The target is the ribosome-associated translation inhibitor RaiA from a candidate division TA06 bacterium. The site is a largely helical surface where hydrophobic side chains lie among charged ones, and the binder is an antibody Fv, numbered sequentially along each chain. All structures and binding outcomes here come from computation, not experiment.

Target sequence: MKNKLELTARHFDLTDNIRDFVEKKLTKFDKHNKYIINMRMVLEQENNRNHVELTIKTRDTIFSSKDEGYDLYISIDNVVDKMHSQLFKHRELFETRRKSS

Starting design: VH: EVQLQESGPSLVKPSQTLSLTCSVTGDSITYGVWSWIRKFPGNKLEYMGYIPPYRSREYHPSLKSRISITRDTSKNQYYLQLNSVTTEDTATYYCARRQNDYWGQGTSVTVSS VL: DIVLTQSPATLSVTPGDSVSLSCRASQSINNYLHWYQQKSHESPRLLIKYADTLLSGIPSRFSGSGSGTDFTLSINSVETEDFGMYFCQQSKQDHPTFGGGTKLEIK

Predicted complex (target, then binder):
Amino acid sequence: MKNKLELTARHFDLTDNIRDFVEKKLTKFDKHNKYIINMRMVLEQENNRNHVELTIKTRDTIFSSKDEGYDLYISIDNVVDKMHSQLFKHRELFETRRKSS
Amino acid sequence: EVQLQESGPSLVKPSQTLSLTCSVTGDSITYGVWSWIRKFPGNKLEYMGYIPPYRSREYHPSLKSRISITRDTSKNQYYLQLNSVTTEDTATYYCARRQNDYWGQGTSVTVSS
Amino acid sequence: DIVLTQSPATLSVTPGDSVSLSCRASQSINNYLHWYQQKSHESPRLLIKYADTLLSGIPSRFSGSGSGTDFTLSINSVETEDFGMYFCQQSKQDHPTFGGGTKLEIK
């Protein structure tokens, strides 16, 4: 999964701690590895606010999630959690229709 | 599987400090945002605060003057301290991961003379 | 802080009825609204994330809808195990808040 991630920080330095946190959080997508083509996360700081955007390209479509706030780690956590819920919902509906009972 | 377990006293006297421990298994607390939540008599829930990764510093706008949340990553534990308690702090206290998919079972704390 | 107002405070129904529980936010929270169930002597159980996404293992009779300020939890054909407290929670702010709860009880 790490080789599918492009991580960019704008207007601040990307530290090892931030990279380690992002990579650990994205491991929840490892079960979707065959489905995911690539991932891009952009971290941006502006006026004491953090902006985080995660884009995941899959075989079916492109998913995007965004968050902003005063705590970078909270915004990363929110973006990843929202993305996971989007992918789970999409995959569950797709799989459930094949196994109707 | 992530599991959380609260521990601490069940009875605290007014004006004392309430100290609780959350023991976490199944994941490292380094890579999460960890919280304390309490439920008052009458079924009202209050989010008390959280501790983000890589920092011991913590910011809680609603309880800022009395609350401290800290951690010890070597023990995989995080802690709640609530100073100067009153009977209005009587509640069931929960630890939880901030995304709220894992909760401890809760610990009942009574503040009474 | 963002205030979440849940209504009604109590909802008395017979098993088999379909119900809707309301949660309204004092300002827009987009879809950052989550629903919990809490039965007596249990920890809260997360049912729905982000307004409409059911967690794994939650029965399909539960559904969520809404965005912005007005949100609904629906239970189609209430079962006896569904009685208890229901809370909404917002995560739009770094410091989340809970609604006051709706008690679902047997008529």

Binder residues carry a VH or VL label; unlabelled residues belong to RaiA. Each mutant is made from, and compared with, the working design, the best so far.

## Mutant 1

VH Q99 hydrogen-bonds to D77 and packs against D81, while VL Y32 hydrogen-bonds to D67, K82 and the K66 backbone. Is VH Q99N + VL Y32R harmful or helpful to the complex?

Very harmful, by prediction: no reliable pose emerges, so the starting design stays. Arginine beside K82 may be repelled, but there are no contacts to confirm this.

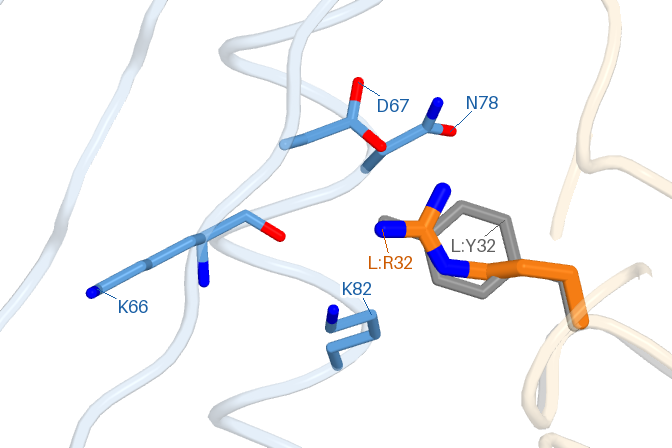
VL Y32R, laid onto the earlier pose near K66, D67, N78 and K82, with the old side chain gray, the new one orange and target residues blue. Each close-up shows one of several predicted models, with close polar atoms joined by dashes; some don't hold up in repeat predictions, and the text doesn't count them.

## Mutant 2

VH Y54 rests on N17 and Y73, and VL S91 grazes N78. How would binding shift with VH Y54R + VL S91G?

It would likely weaken, and the pair is dropped. The arginine keeps only N17, the glycine still grazes N78, and VH R98 loses its hydrogen bond to N78. Losing that bond or the Y73 contact could be responsible.

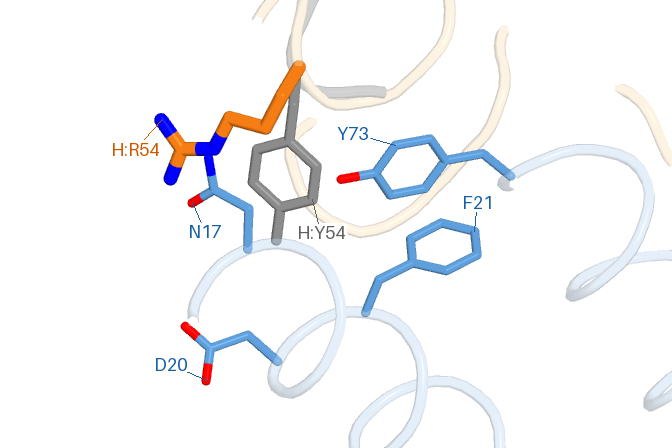
VH Y54R with N17, D20, F21 and Y73.

## Mutant 3

VH G32 hardly reaches F21 and K25, VH V33 packs against I74, and VH P52 skims D71. Does VH G32D + V33I + P52F tend to improve or spoil binding?

It is predicted to improve it, and becomes the working design. The aspartate forms a salt bridge with K25, despite lying near D77. The isoleucine meets F21, Y73 and D77, the phenylalanine covers D71, Y73 and I74, and VH R98 gains a salt bridge to D77. Fuller hydrophobic packing and new charge pairs probably contribute, though no single mutation can be credited.

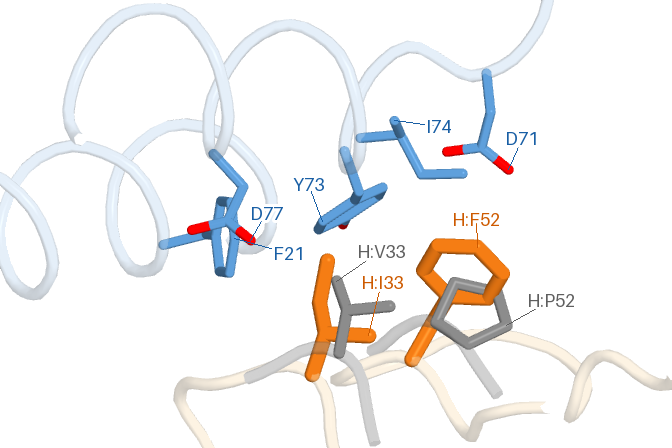
VH V33I and VH P52F with F21, D71, Y73, I74 and D77.

## Mutant 4

VH Y31 lies against D20 and K24. VL Y50 hydrogen-bonds to D81 and packs against K82 and S85, while VL L54 brushes F88. Would VH Y31E + VL Y50R + VL L54F hurt how the binder sticks?

Yes, it is predicted to hurt, and is discarded. The arginine pairs with D81 and hydrogen-bonds to S85, but the glutamate touches only K24 and the phenylalanine finds no steady partner. The salt bridges from VH D27 to K24 and VL D52 to K89 disappear, perhaps outweighing the gains.

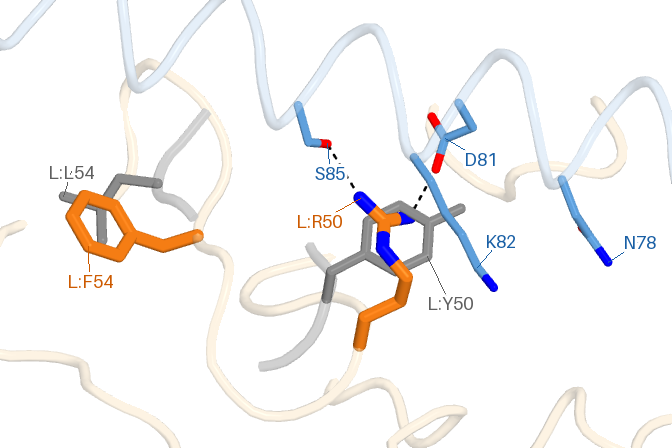
VL Y50R and VL L54F with N78, D81, K82 and S85.

## Mutant 5

VH Y31 still contacts D20 and K24, and VH Q99 contacts D77 and D81. Does VH Y31L + Q99N make a stronger binder, a weaker one, or neither?

Neither, as modelled, so the working design stands. Leucine keeps the tyrosine's partners, asparagine still hydrogen-bonds to D77, and VH D32 adds a salt bridge to K24. Both replacements seem to do much the same job as before, which casts suspicion on VL Y32R in mutant 1.

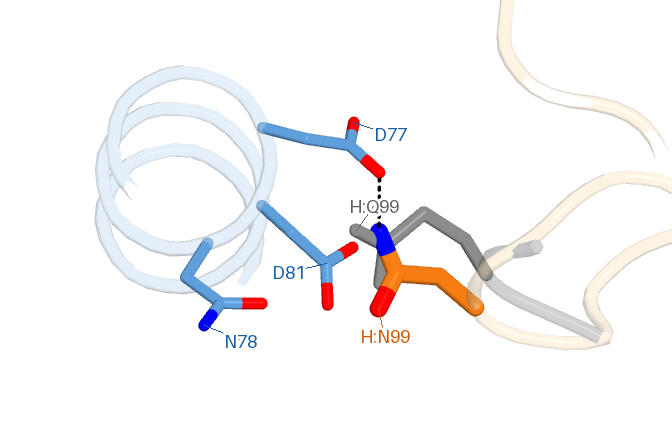
VH Q99N with D77, N78 and D81.

## Mutant 6

VH Y31 sits on D20 and K24, and VH Y54 now rests on N17 alone. Could VH Y31L + Y54N cost the binder some grip?

No, the predicted grip tightens, and both mutations are carried forward. Leucine holds the same partners, asparagine packs against Y73, VH D32 engages K24, and VH I33 reaches I74. Smaller side chains may let the loops settle closer. Comparison with mutant 5 points toward VH Y54N, unless VH Q99N masked a gain there.

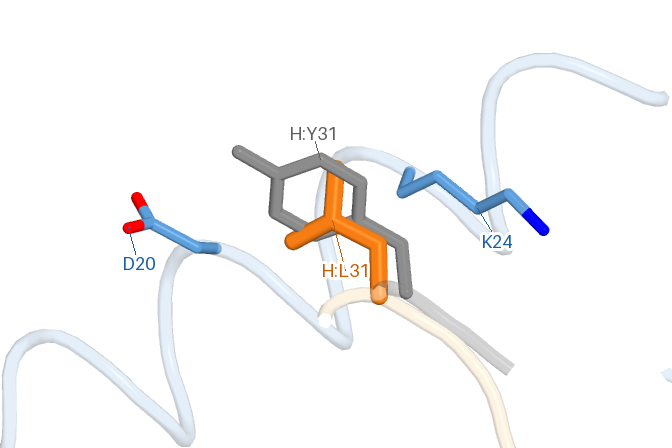
VH Y31L with D20 and K24.

## Mutant 7

VL D52 forms a salt bridge with K89, and VL L55 skims F88. Is VL D52Y + L55W helpful or harmful?

Roughly neutral in the model, and not adopted. The tyrosine only grazes K89, and the tryptophan only grazes H84. The lost salt bridge apparently matters little, perhaps because it lies at the rim, where water competes.

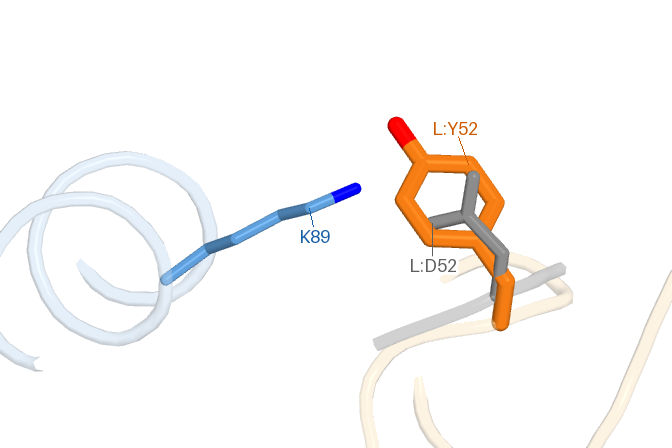
VL D52Y with K89.

## Mutant 8

VH D32 pairs with K24 and K25, and VH Q99 hydrogen-bonds to D77. Which way would binding move with VH D32E + Q99R?

It would likely weaken, so neither is kept. Glutamate retains the salt bridges but stops packing against K25. Arginine pairs with D77 yet comes close to K25 and K28, whose repulsion may outweigh that attraction.

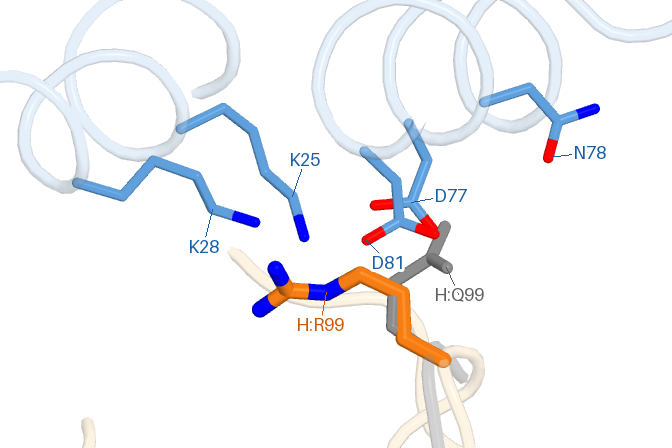
VH Q99R with K25, K28, D77, N78 and D81.

## Mutant 9

VH E58 sits near the like-charged D71, and VL S91 barely reaches N78. Does VH E58I + VL S91Q improve binding or spoil it?

It seems to do neither in the prediction, and the working design remains. Isoleucine packs against D71, glutamine still just brushes N78, and VL D94 leaves I74. The repulsion that was removed may have been mild.

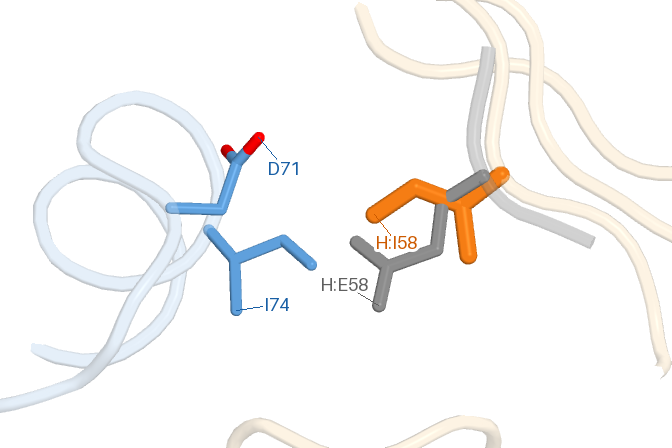
VH E58I with D71 and I74.

## Mutant 10

VH L31 touches D20 and K24, and VH I33 nestles among F21, Y73, I74 and D77. VL Y50 spans D81, K82 and S85. Would VH L31I + VH I33Y + VL Y50N hurt binding?

Yes, it is predicted to hurt badly, and is rejected. Both VH replacements keep their partners, the tyrosine even adding a hydrogen bond to D77. The short asparagine, however, scarcely reaches the helix, and VH R98 leaves I74 and nears K25. Loss of the VL ring is a plausible cause, as is crowding at VH 33.

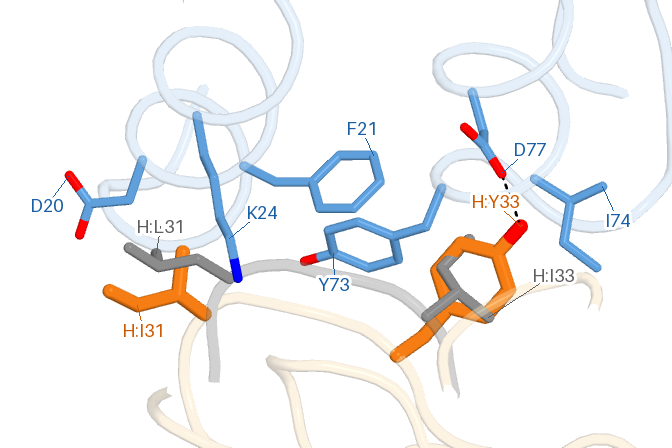
VH I33Y and VH L31I with D20, F21, K24, Y73, I74 and D77.

## Mutant 11

VH N54 touches Y73, and VL S56 touches F88. VH R98 packs against I74, pairs with D77 and hydrogen-bonds to N78. Is VH N54L + VH R98L + VL S56Y a stronger binder, a weaker one, or no different?

Much weaker, as computed, and it is set aside. VH L54 shifts to N17 and VL Y56 hardly meets F88. VH L98 packs against I74 and D77 but cannot make arginine's polar bonds, probably the main loss.

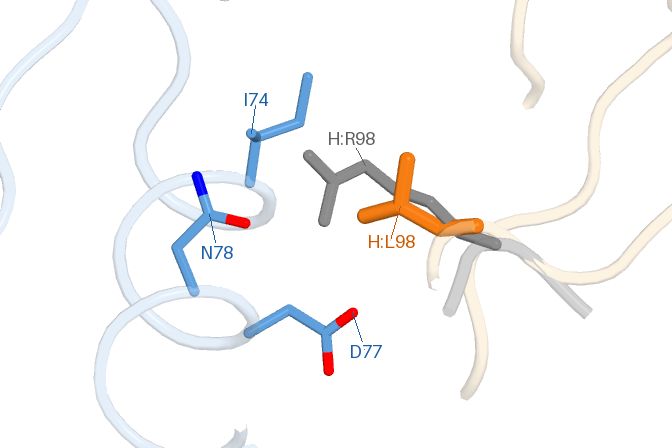
VH R98L with I74, D77 and N78.

## Mutant 12

VH F52 covers D71, Y73 and I74, and VL D94 also touches I74. Could VH F52N + VL D94S loosen the binder's grip?

No, the modelled grip stays about the same, as does the working design. Serine keeps I74. Asparagine retains Y73 and hydrogen-bonds to D71, as VH Y50 now does too, so polar bonds may compensate for the missing ring.

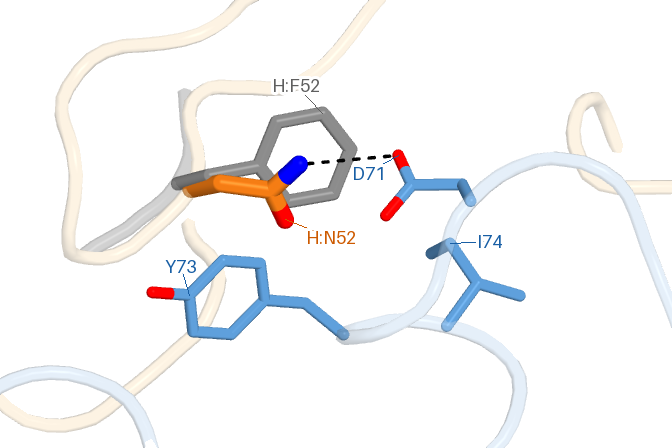
VH F52N with D71, Y73 and I74.

## Mutant 13

VH N54 packs against Y73, and VL Y32 hydrogen-bonds to D67 and K82. Does VH N54W + VL Y32Q harm or help the complex?

The prediction is harm, and the pair is dropped. Tryptophan touches both N17 and Y73, but glutamine barely reaches K82, and VL T53 leaves S85. Losing the tyrosine's hydrogen bonds is a likely cause, consistent with mutant 1, though bulk at VH 54 may contribute.

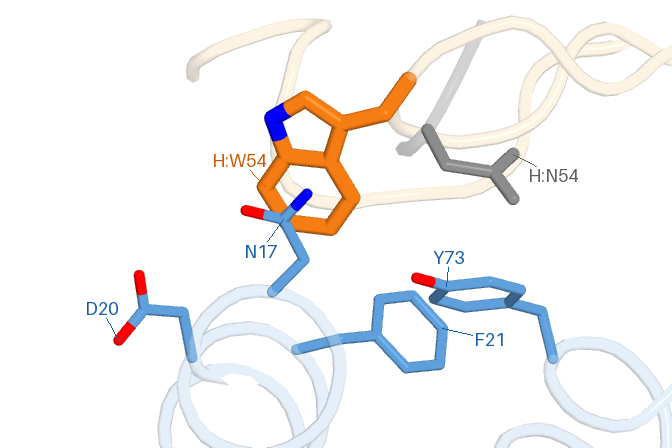
VH N54W with N17, D20, F21 and Y73.

## Mutant 14

VH D27 pairs with K24, VH E58 lies near D71, and VL S56 rests on F88. How would binding respond to VH D27Q + VH E58K + VL S56Q?

It would probably not shift, and nothing is carried forward. The VH glutamine packs against K24, the VL glutamine keeps F88, and the lysine just skims I74. VH D32 also loses its K24 salt bridge, suggesting that charge pairing with K24 is dispensable or offset by removing the repulsion at D71.

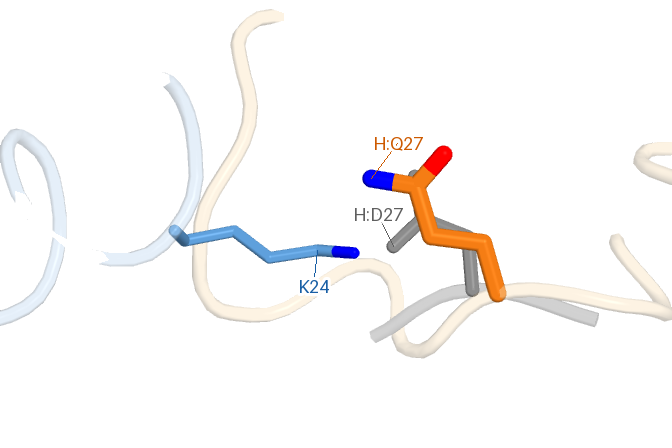
VH D27Q with K24.

## Mutant 15

VH R98 engages I74, D77 and N78, while the framework residue VL K49 pairs with D81. Does VH R98Y + VL K49Y tend to improve or spoil binding?

It is predicted to spoil it severely, leaving no trustworthy pose, and is rejected. Both mutations remove a positive charge facing the acidic helix, a plausible explanation that no modelled contacts can confirm.

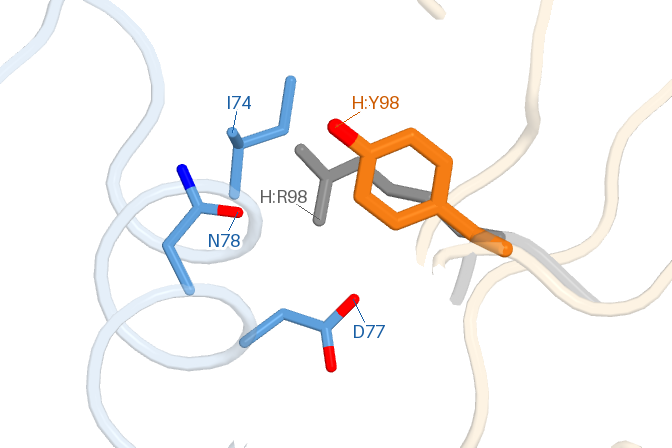
VH R98Y, laid onto the earlier pose, with I74, D77 and N78.

## The final design

The best design is mutant 6, which carries VH Y31L + G32D + V33I + P52F + Y54N and an unchanged VL. Its interface is modelled with confidence, and its predicted binding is far better than the starting design's.

Final sequence: VH: EVQLQESGPSLVKPSQTLSLTCSVTGDSITLDIWSWIRKFPGNKLEYMGYIFPNRSREYHPSLKSRISITRDTSKNQYYLQLNSVTTEDTATYYCARRQNDYWGQGTSVTVSS VL: DIVLTQSPATLSVTPGDSVSLSCRASQSINNYLHWYQQKSHESPRLLIKYADTLLSGIPSRFSGSGSGTDFTLSINSVETEDFGMYFCQQSKQDHPTFGGGTKLEIK

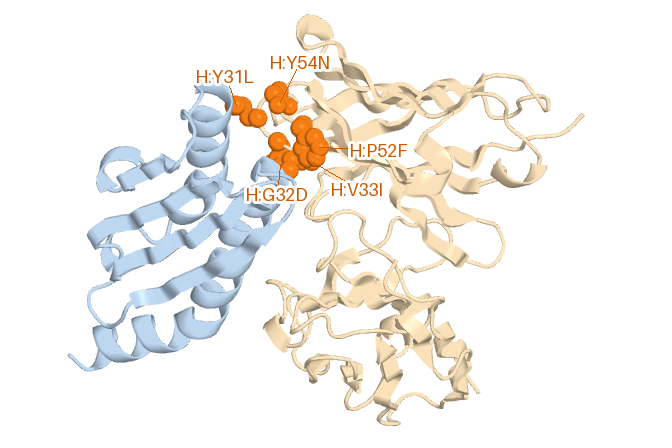
The final complex, with RaiA pale blue, the binder pale orange and the side chains that differ from the start as orange spheres.

## What RaiA wants from a binder

Mutations always came in groups, so preferences at single positions are inferences. The predictions favor hydrophobic cover over F21, Y73 and I74, supplied by VH I33, P53 and F52, although asparagine can serve at VH 52 by bonding to D71. Nearby, they favor an acid at VH 32 facing K25, leucine at VH 31 and a small polar residue at VH 54.

Along D77, N78 and D81, they favor arginine at VH 98, lysine at VL 49 and a neutral amide at VH 99. Tyrosines at VL 32 and VL 50 complete the interface, combining packing with hydrogen bonds around D67, D81 and K82. VH 27, VH 58, VL 52, VL 55 and VL 94 appear more forgiving.

The predictions argue against replacing VH R98 or either of those tyrosines, and against adding positive charge where it can meet K25, K28 or K82. Extra bulk aimed at F88 and K89 brings no predicted benefit.